# Side-chain swaps in a minibinder against toxin CcdB

The target was toxin CcdB from Burkholderiales.

Target sequence: MARFDVYPNPGRHADTTPYLLDVQSDLLDALDSRMVIPLRRLAHFPVLRLPTPLMPVLRIEGDEFLLETPKMAAVPKRVLRSAVGSLAHEQEPINAALDFLFQGY

Starting binder: SKNEDRILFATIDEYYSEKYGRRVIELEVFIARNIDEKVLERMREILKEELPEYADTIEQRSLGNVASVSVLAPSFEEAVEVGEKTLDEVENL

Structure prediction before any mutation:
């Protein structure tokens, strides 16, 4: 399991937010939890006044997803099943969103 | 007064709430960057005025440079209408 891996969301919101993005530093891999951000399926679930750079739109297999950066949470490793992919190639907008959340730039 | 760096937005979600024991529609209105307590107070007032039957569901949250106020709504259409009204009313504060 590595930073920017994408996992199925095991929770009740899976229709709206089918994936969780792992944003935990690889230096903290010994912890029993991972910091994750939900990925919102943009079709059928409106966002009023799309807030870039805080919540970038990311593409997974031809579909668009919104990174819900303000809903970051820690989850136990045991609820994360096999990764379905990686968004490491989108790390610049993801890191910019994290910087915006914590530093306001 | 205007704040050019301030970002205002809203999300609408539908899910099964264990807290309320049913499917709910949740409007959440956000302010990011220069968080202003007067804007948050006004957001809470508008949500209470527009959705008085849901006033006891109003919650405020924050993480980093983002704060929000949420409320349950009776439908997606009403959540959109109230969300747009709230954003319009506070953008000029």
């Amino acid at each position: 399991m590595a930073r920017f891996d994408v996992y199925p969301n095991p929770g009740r919101h899976a229709d709206t937010t089918p994936y969780l993005l792992d944003v935990q530093s690889d230096l903290l891999d010994a912890l029993d939890s991972r910091m994750v951000i939900p990925l919102r399926r943009l079709a059928h679930f409106p966002v009023l006044r799309l807030p870039t750079p805080l919540m970038p739109v990311l593409r997974i297999e031809g579909d668009e997803f919104l990174l819900e950066t303000p809903k970051m949470a820690a989850v136990p490793k045991r609820v994360l099943r096999s990764a379905v992919g990686s968004l490491a190639h989108e790390q610049e907008p993801i890191n910019a969103a994290l910087d915006f959340l914590f530093q306001g730039y | 007064s205007k704040n050019e760096d301030r970002i205002l937005f809203a999300t609408i979600d539908e899910y099964y709430s264990e807290k309320y024991g049913r499917r709910v529609i949740e409007l959440e209105v956000f302010i990011a960057r220069n968080i202003d307590e007067k804007v948050l107070e006004r957001m809470r007032e508008i949500l209470k005025e527009e959705l008085p039957e849901y006033a006891d569901t109003i919650e405020q949250r924050s993480l980093g440079n983002v704060a929000s106020v949420s409320v349950l709504a009776p439908s997606f259409e009403e959540a959109v209408e109230v969300g747009e009204k709230t954003l319009d009313e506070v953008e000029n504060l």

All structures and binding effects described here were computed, not measured.

## 1. Ala10Trp

For the Ala10Trp mutant, binding was expected to be on par with the parent, meaning the best design so far, here the starting binder. Ala10, in the binder's first strand, touched target Leu48 and shared a backbone hydrogen bond with it. Tryptophan kept the contact but lost the bond, a loss its larger surface may have offset. The swap was not kept.

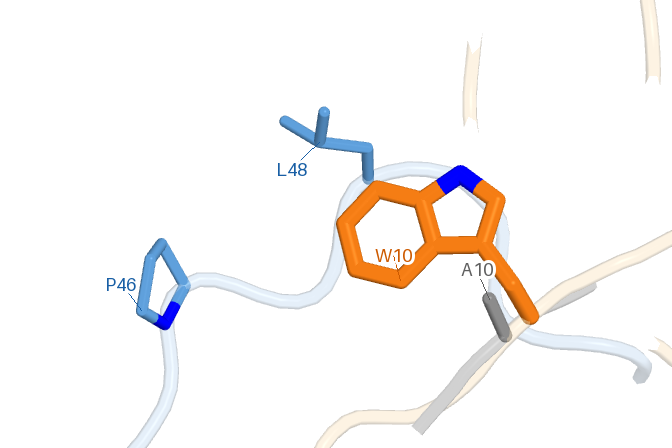
Ala10Trp, with the old side chain in gray, the new one in orange, and target Pro46 and Leu48 in blue. Here and below, any dashes link polar atoms that lie close in one sampled model; the discussion ignores those that don't recur across predictions.

## 2. Ile7Leu and Leu87Glu

With Ile7Leu and Leu87Glu on the binder, predicted affinity roughly matched the parent's. In the first strand, leucine met target Pro51 and Phe100, as isoleucine had. In the second helix, Glu87 gained a salt bridge to target Arg49 while binder Glu84 lost its own, suggesting that the arginine merely changed partners. Neither swap was retained.

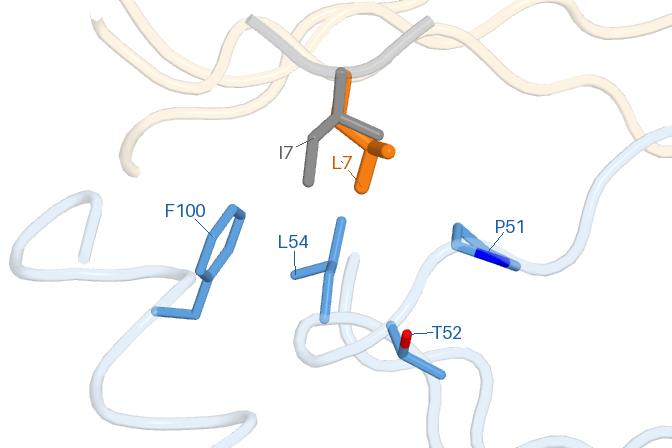
Ile7Leu beside target Pro51, Thr52, Leu54 and Phe100.

## 3. Ile7Ser and Tyr16Trp

The modelled affinity conferred by Ile7Ser and Tyr16Trp exceeded the parent's. Serine only grazed target Pro51 and Phe100, against which isoleucine had rested. Farther along the first strand, tryptophan had as little contact with target Arg12 as tyrosine did. These contacts did not explain the gain, and neither swap could be credited alone. This mutant became the parent.

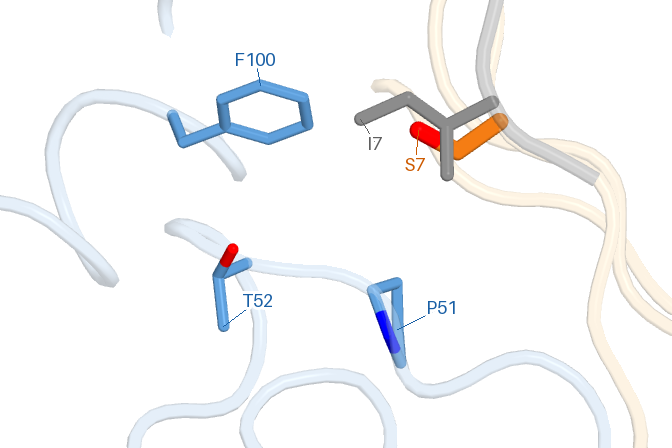
Ile7Ser beside target Pro51, Thr52 and Phe100.

## 4. Glu28Lys

What Glu28Lys did to this binder was lower its predicted affinity. Glu28, in the second strand, had formed a salt bridge with target Lys71, whereas lysine found no lasting partner. Removing that attraction and placing a positive charge near another probably caused the decline. Glutamate stayed.

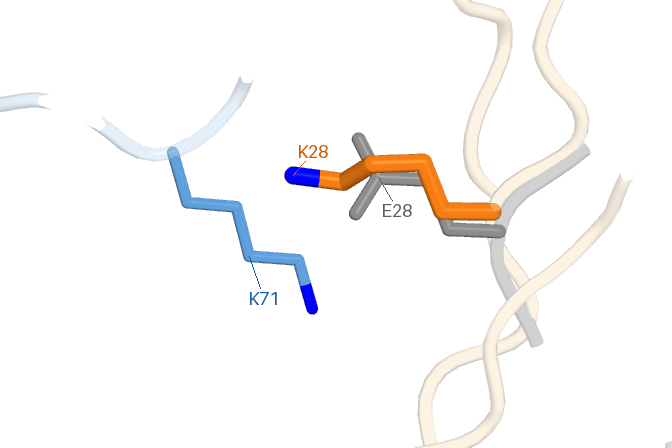
Glu28Lys and target Lys71.

## 5. Tyr15Gln

When Tyr15Gln was introduced into the parent, computed binding held steady. Tyrosine, in the first strand, had lain against target Arg12 and His13, while glutamine reached only His13. A new hydrogen bond from the backbone of binder Trp16 to that histidine may have compensated. The parent was unchanged.

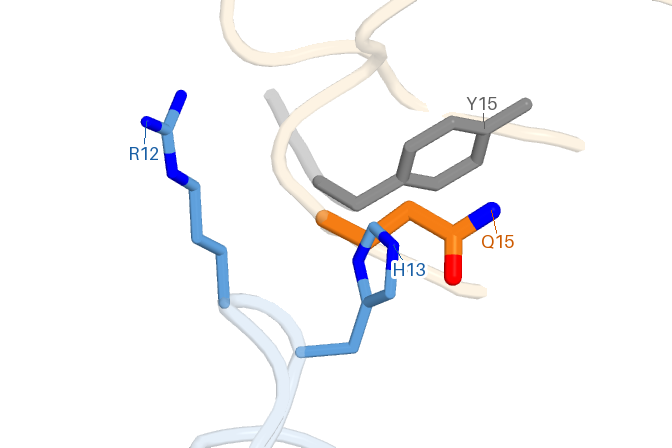
Tyr15Gln near target Arg12 and His13.

## 6. Phe9Thr and Phe30Tyr

Together, Phe9Thr and Phe30Tyr moved predicted binding in neither direction. The binder's first-strand Phe9 had nestled among target Arg49, Pro51, Leu54 and Met55. Threonine retained only the packing with Met55, but hydrogen-bonded to the target backbone at Leu48 and Arg49. In the second strand, Tyr30 kept target Pro70 and also reached Met55. The new contacts plausibly balanced the lost ring, and neither swap was kept.

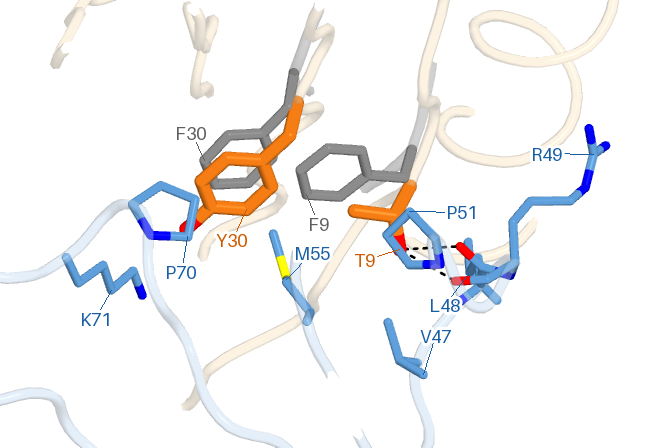
Phe9Thr and Phe30Tyr among target Leu48, Arg49, Pro51, Met55 and Pro70.

## 7. Asp13Thr

For the Asp13Thr mutant, expected binding was much like the parent's. Aspartate, in the first strand, had hydrogen-bonded to target His13 and formed salt bridges with target Arg40 and Lys71. Neutral threonine instead touched target Thr16 and hydrogen-bonded to Arg40, so a charge here appeared dispensable. The swap was set aside.

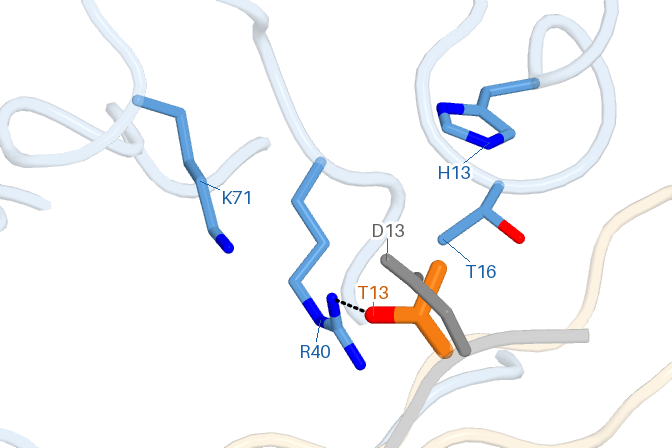
Asp13Thr with target His13, Thr16, Arg40 and Lys71.

## 8. Asp13Glu and Asn65Glu

With Asp13Glu and Asn65Glu on the binder, computed affinity stayed level with the parent's. The longer Glu13 preserved the bridges to target Arg40 and Lys71 but approached the like charge of target Glu68. In a binder loop, Glu65 kept the backbone pairing with target Leu101, trading asparagine's side-chain hydrogen bonds for packing along target Leu101 through Gly104. Gains and losses seemed to cancel, and the parent stood.

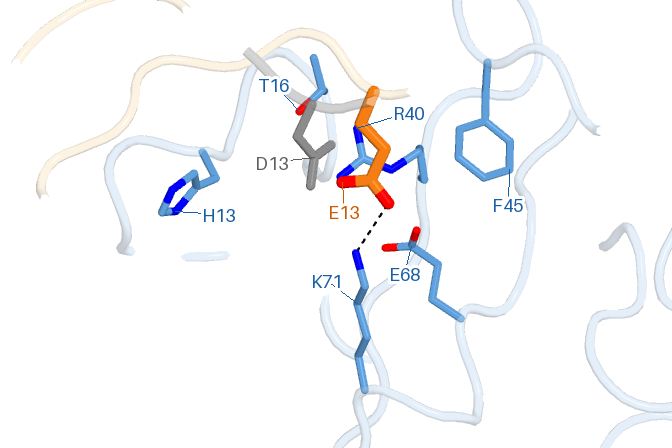
Asp13Glu with target His13, Arg40, Glu68 and Lys71.

## 9. Phe76Gln

The predicted affinity conferred by Phe76Gln surpassed the parent's. In the second helix, phenylalanine had leaned on target Phe45. Glutamine met target Pro46 instead, as binder Val80 now did too, although binder Asp13 lost its bridge to target Arg40. A closer fit of the helix against this target loop may have been responsible. Gln76 was carried forward.

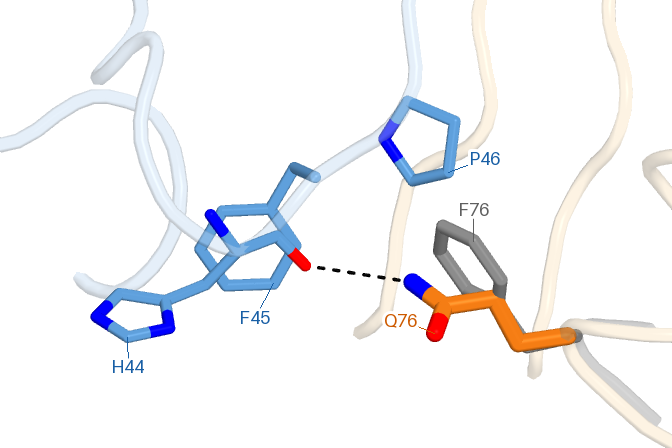
Phe76Gln beside target His44, Phe45 and Pro46.

## 10. Leu63Val and Gln76Lys

The effect of Leu63Val with Gln76Lys was to lower modelled affinity. Leu63, in the third strand, had spanned target Pro70 and Leu101, but the shorter valine reached only Leu101. Binder Lys76 touched target Phe45 rather than Pro46, as the earlier phenylalanine had. Losing either proline contact could have mattered, and both swaps were dropped.

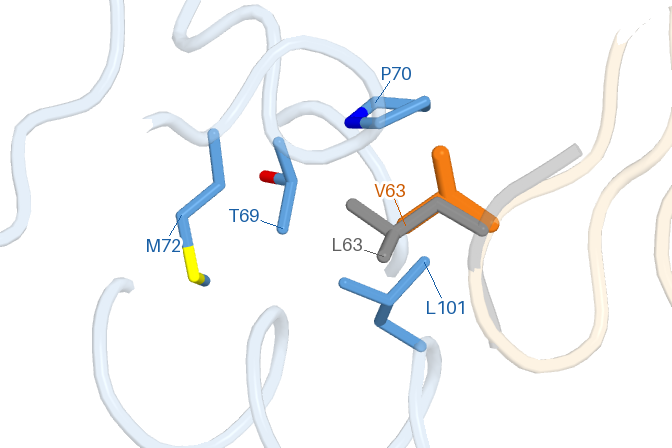
Leu63Val near target Thr69, Pro70, Met72 and Leu101.

## 11. Ala10Gly and Glu28Lys

When Ala10Gly and Glu28Lys entered the parent, predicted binding declined. Glycine preserved the backbone bond to target Leu48 but had no methyl group to rest against it. Lys28 again forfeited the bridge to target Lys71, while binder Asp13 shifted from target His13 and Thr16 toward Arg40 and Lys71. Glu28Lys had been unfavorable alone and was the likely contributor, leaving glycine's share unknown. Neither was kept.

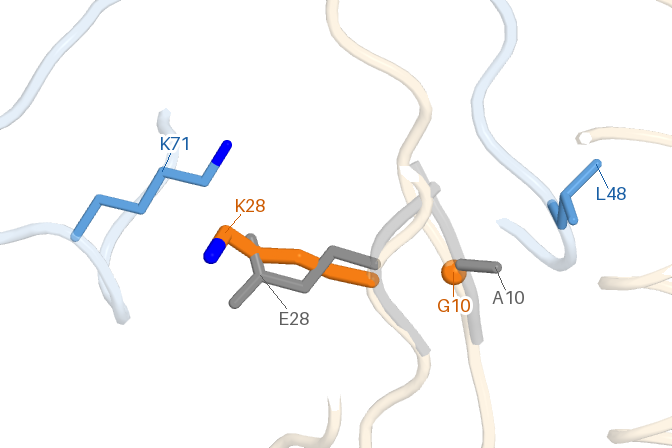
Ala10Gly and Glu28Lys with target Leu48 and Lys71.

## 12. Ser7Leu and Tyr15Arg

For Ser7Leu with Tyr15Arg, the direction of computed binding was upward. Leucine restored a hydrophobic contact with target Phe100, and arginine lay against target His13 as tyrosine had. Binder Trp16, Phe30 and Ala32 gained contacts with target Arg12, Met55 and Phe100, respectively, while binder Asp13 lost hydrogen bonds to target His13 and Thr16. Broader packing probably outweighed that loss, though neither swap was isolated. Both passed into the new parent.

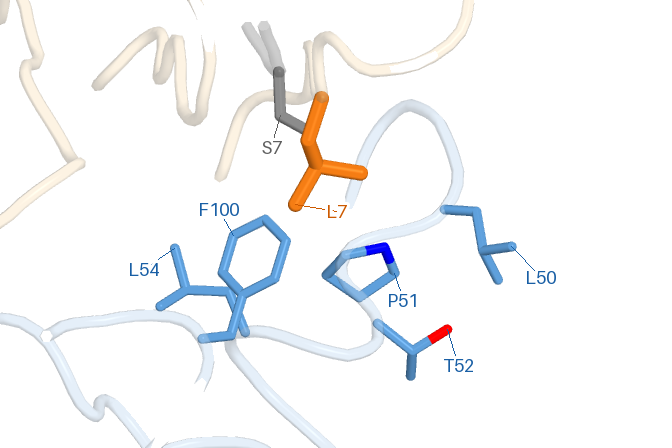
Ser7Leu among target Leu50, Pro51, Leu54 and Phe100.

## 13. Leu7His and Ala10Tyr

For the mutant carrying Leu7His and Ala10Tyr, binding was expected to be far weaker than the parent's. Histidine still touched target Phe100 but brought polarity to a hydrophobic patch. Tyr10 lost the backbone bond to target Leu48, as tryptophan had without evident cost. This time, however, binder Ile12 also lost its backbone bond to target Pro46, and binder Leu87 lost contact with Leu48. Wider disruption of the strand pairing, the polar histidine, or both may have been responsible. The pair was discarded.

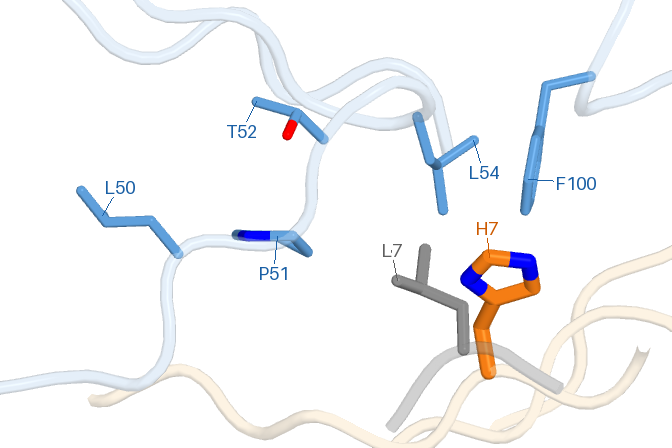
Leu7His among target Leu50, Pro51, Leu54 and Phe100.

## 14. Phe9Trp and Thr11Glu

With Phe9Trp and Thr11Glu in the binder's first strand, predicted affinity fell far below the parent's. The bulkier Trp9 no longer met target Leu54. Thr11 had only skimmed the target, whereas Glu11 pressed against target Arg40 and Val47, neared the like-charged Glu68 and bridged to Lys71. Meanwhile, binder Glu28 lost its bridge to Lys71, and binder Arg23 its bridge to target Asp15. Crowding and competition for the lysine were both plausible causes. Neither swap was retained.

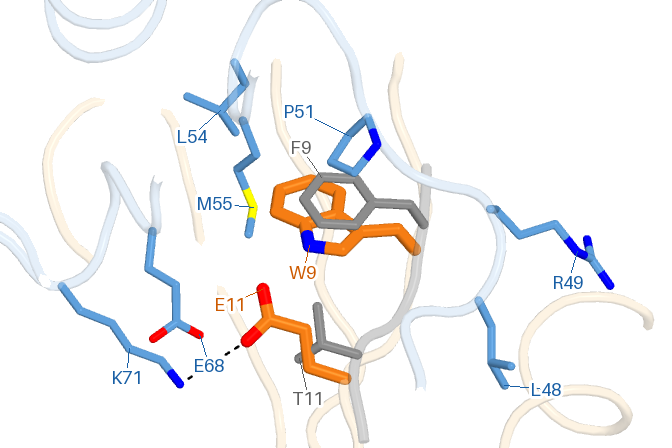
Phe9Trp and Thr11Glu with target Arg49, Pro51, Leu54, Met55, Glu68 and Lys71.

## 15. Gly64Gln

The modelled affinity conferred by Gly64Gln about equalled the parent's. This loop glycine had scarcely reached target Leu101, while glutamine lay against both Leu101 and Phe102. The added contact brought no evident benefit, perhaps because a polar amide gains little from hydrophobic neighbors. Glycine stayed.

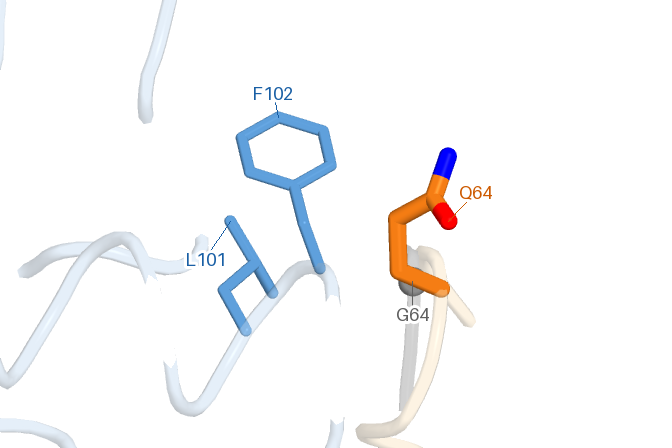
Gly64Gln beside target Leu101 and Phe102.

## 16. Arg23Lys and Glu84Ile

Arg23Lys and Glu84Ile left the binder's predicted affinity essentially unchanged. In the second strand, lysine preserved the salt bridge to target Asp15. In the second helix, Ile84 gave up the bridge to target Arg49 and most contact with target Leu48. Binder Asp88 also paired with Arg49, which may have cushioned the loss. The parent was retained.

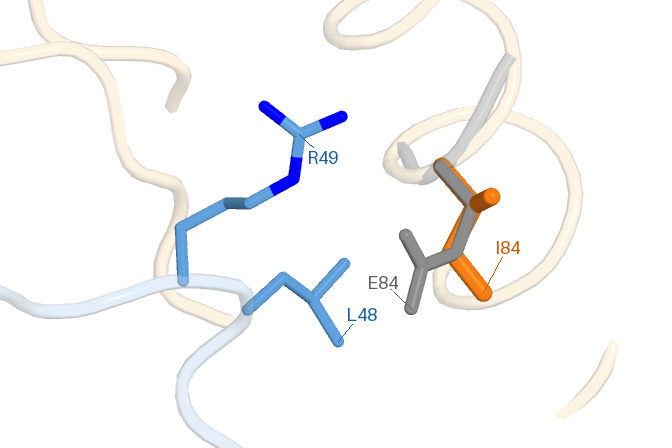
Glu84Ile beside target Leu48 and Arg49.

## What the target wanted from a binder

The best design was mutant 12, predicted to bind far better than the start. Its net swaps were Ile7Leu, Tyr15Arg, Tyr16Trp and Phe76Gln.

Final binder: SKNEDRLLFATIDERWSEKYGRRVIELEVFIARNIDEKVLERMREILKEELPEYADTIEQRSLGNVASVSVLAPSQEEAVEVGEKTLDEVENL

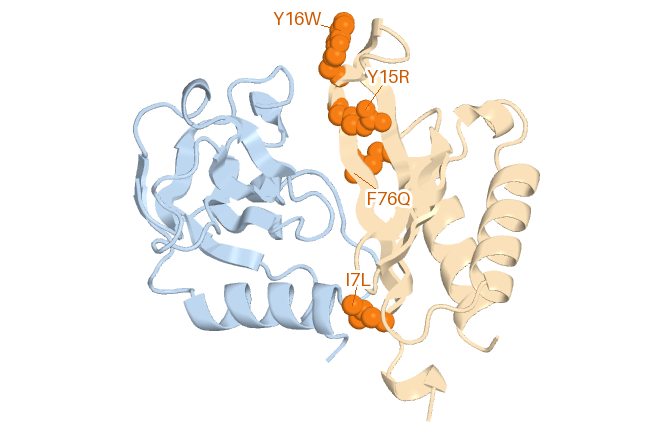
The final complex, with the target in pale blue, the binder in pale orange, and side chains that differ from the start as orange spheres.

The predictions favored a first strand lying along the target's Pro46 to Leu48 stretch, held by backbone bonds from binder Ala10 and Ile12. Hydrophobic binder side chains covered the nearby surface: Leu7 at target Phe100, Phe9 among target Pro51, Leu54 and Met55, and Phe30, Leu63 and Val66 around target Pro70. There was some latitude, since serine at 7 and threonine at 9 were each tolerated alongside another swap.

Among polar binder residues, the clearest predicted preferences were for glutamate over lysine at 28, facing target Lys71, and glutamine over phenylalanine at 76, beside target Pro46. The favored design also placed Arg15 and Trp16 by target His13 and Arg12, a positive residue at 23 opposite target Asp15, and acidic helix residues near target Arg49. Extra contact from binder positions 64 and 65 showed no benefit.

The models argued against a positive charge at binder position 28, and against Val63 combined with Lys76. They most strongly disfavored His7 with Tyr10, and Trp9 with Glu11, pairs that added bulk to the first strand and disturbed its backbone pairing or the surrounding salt bridges.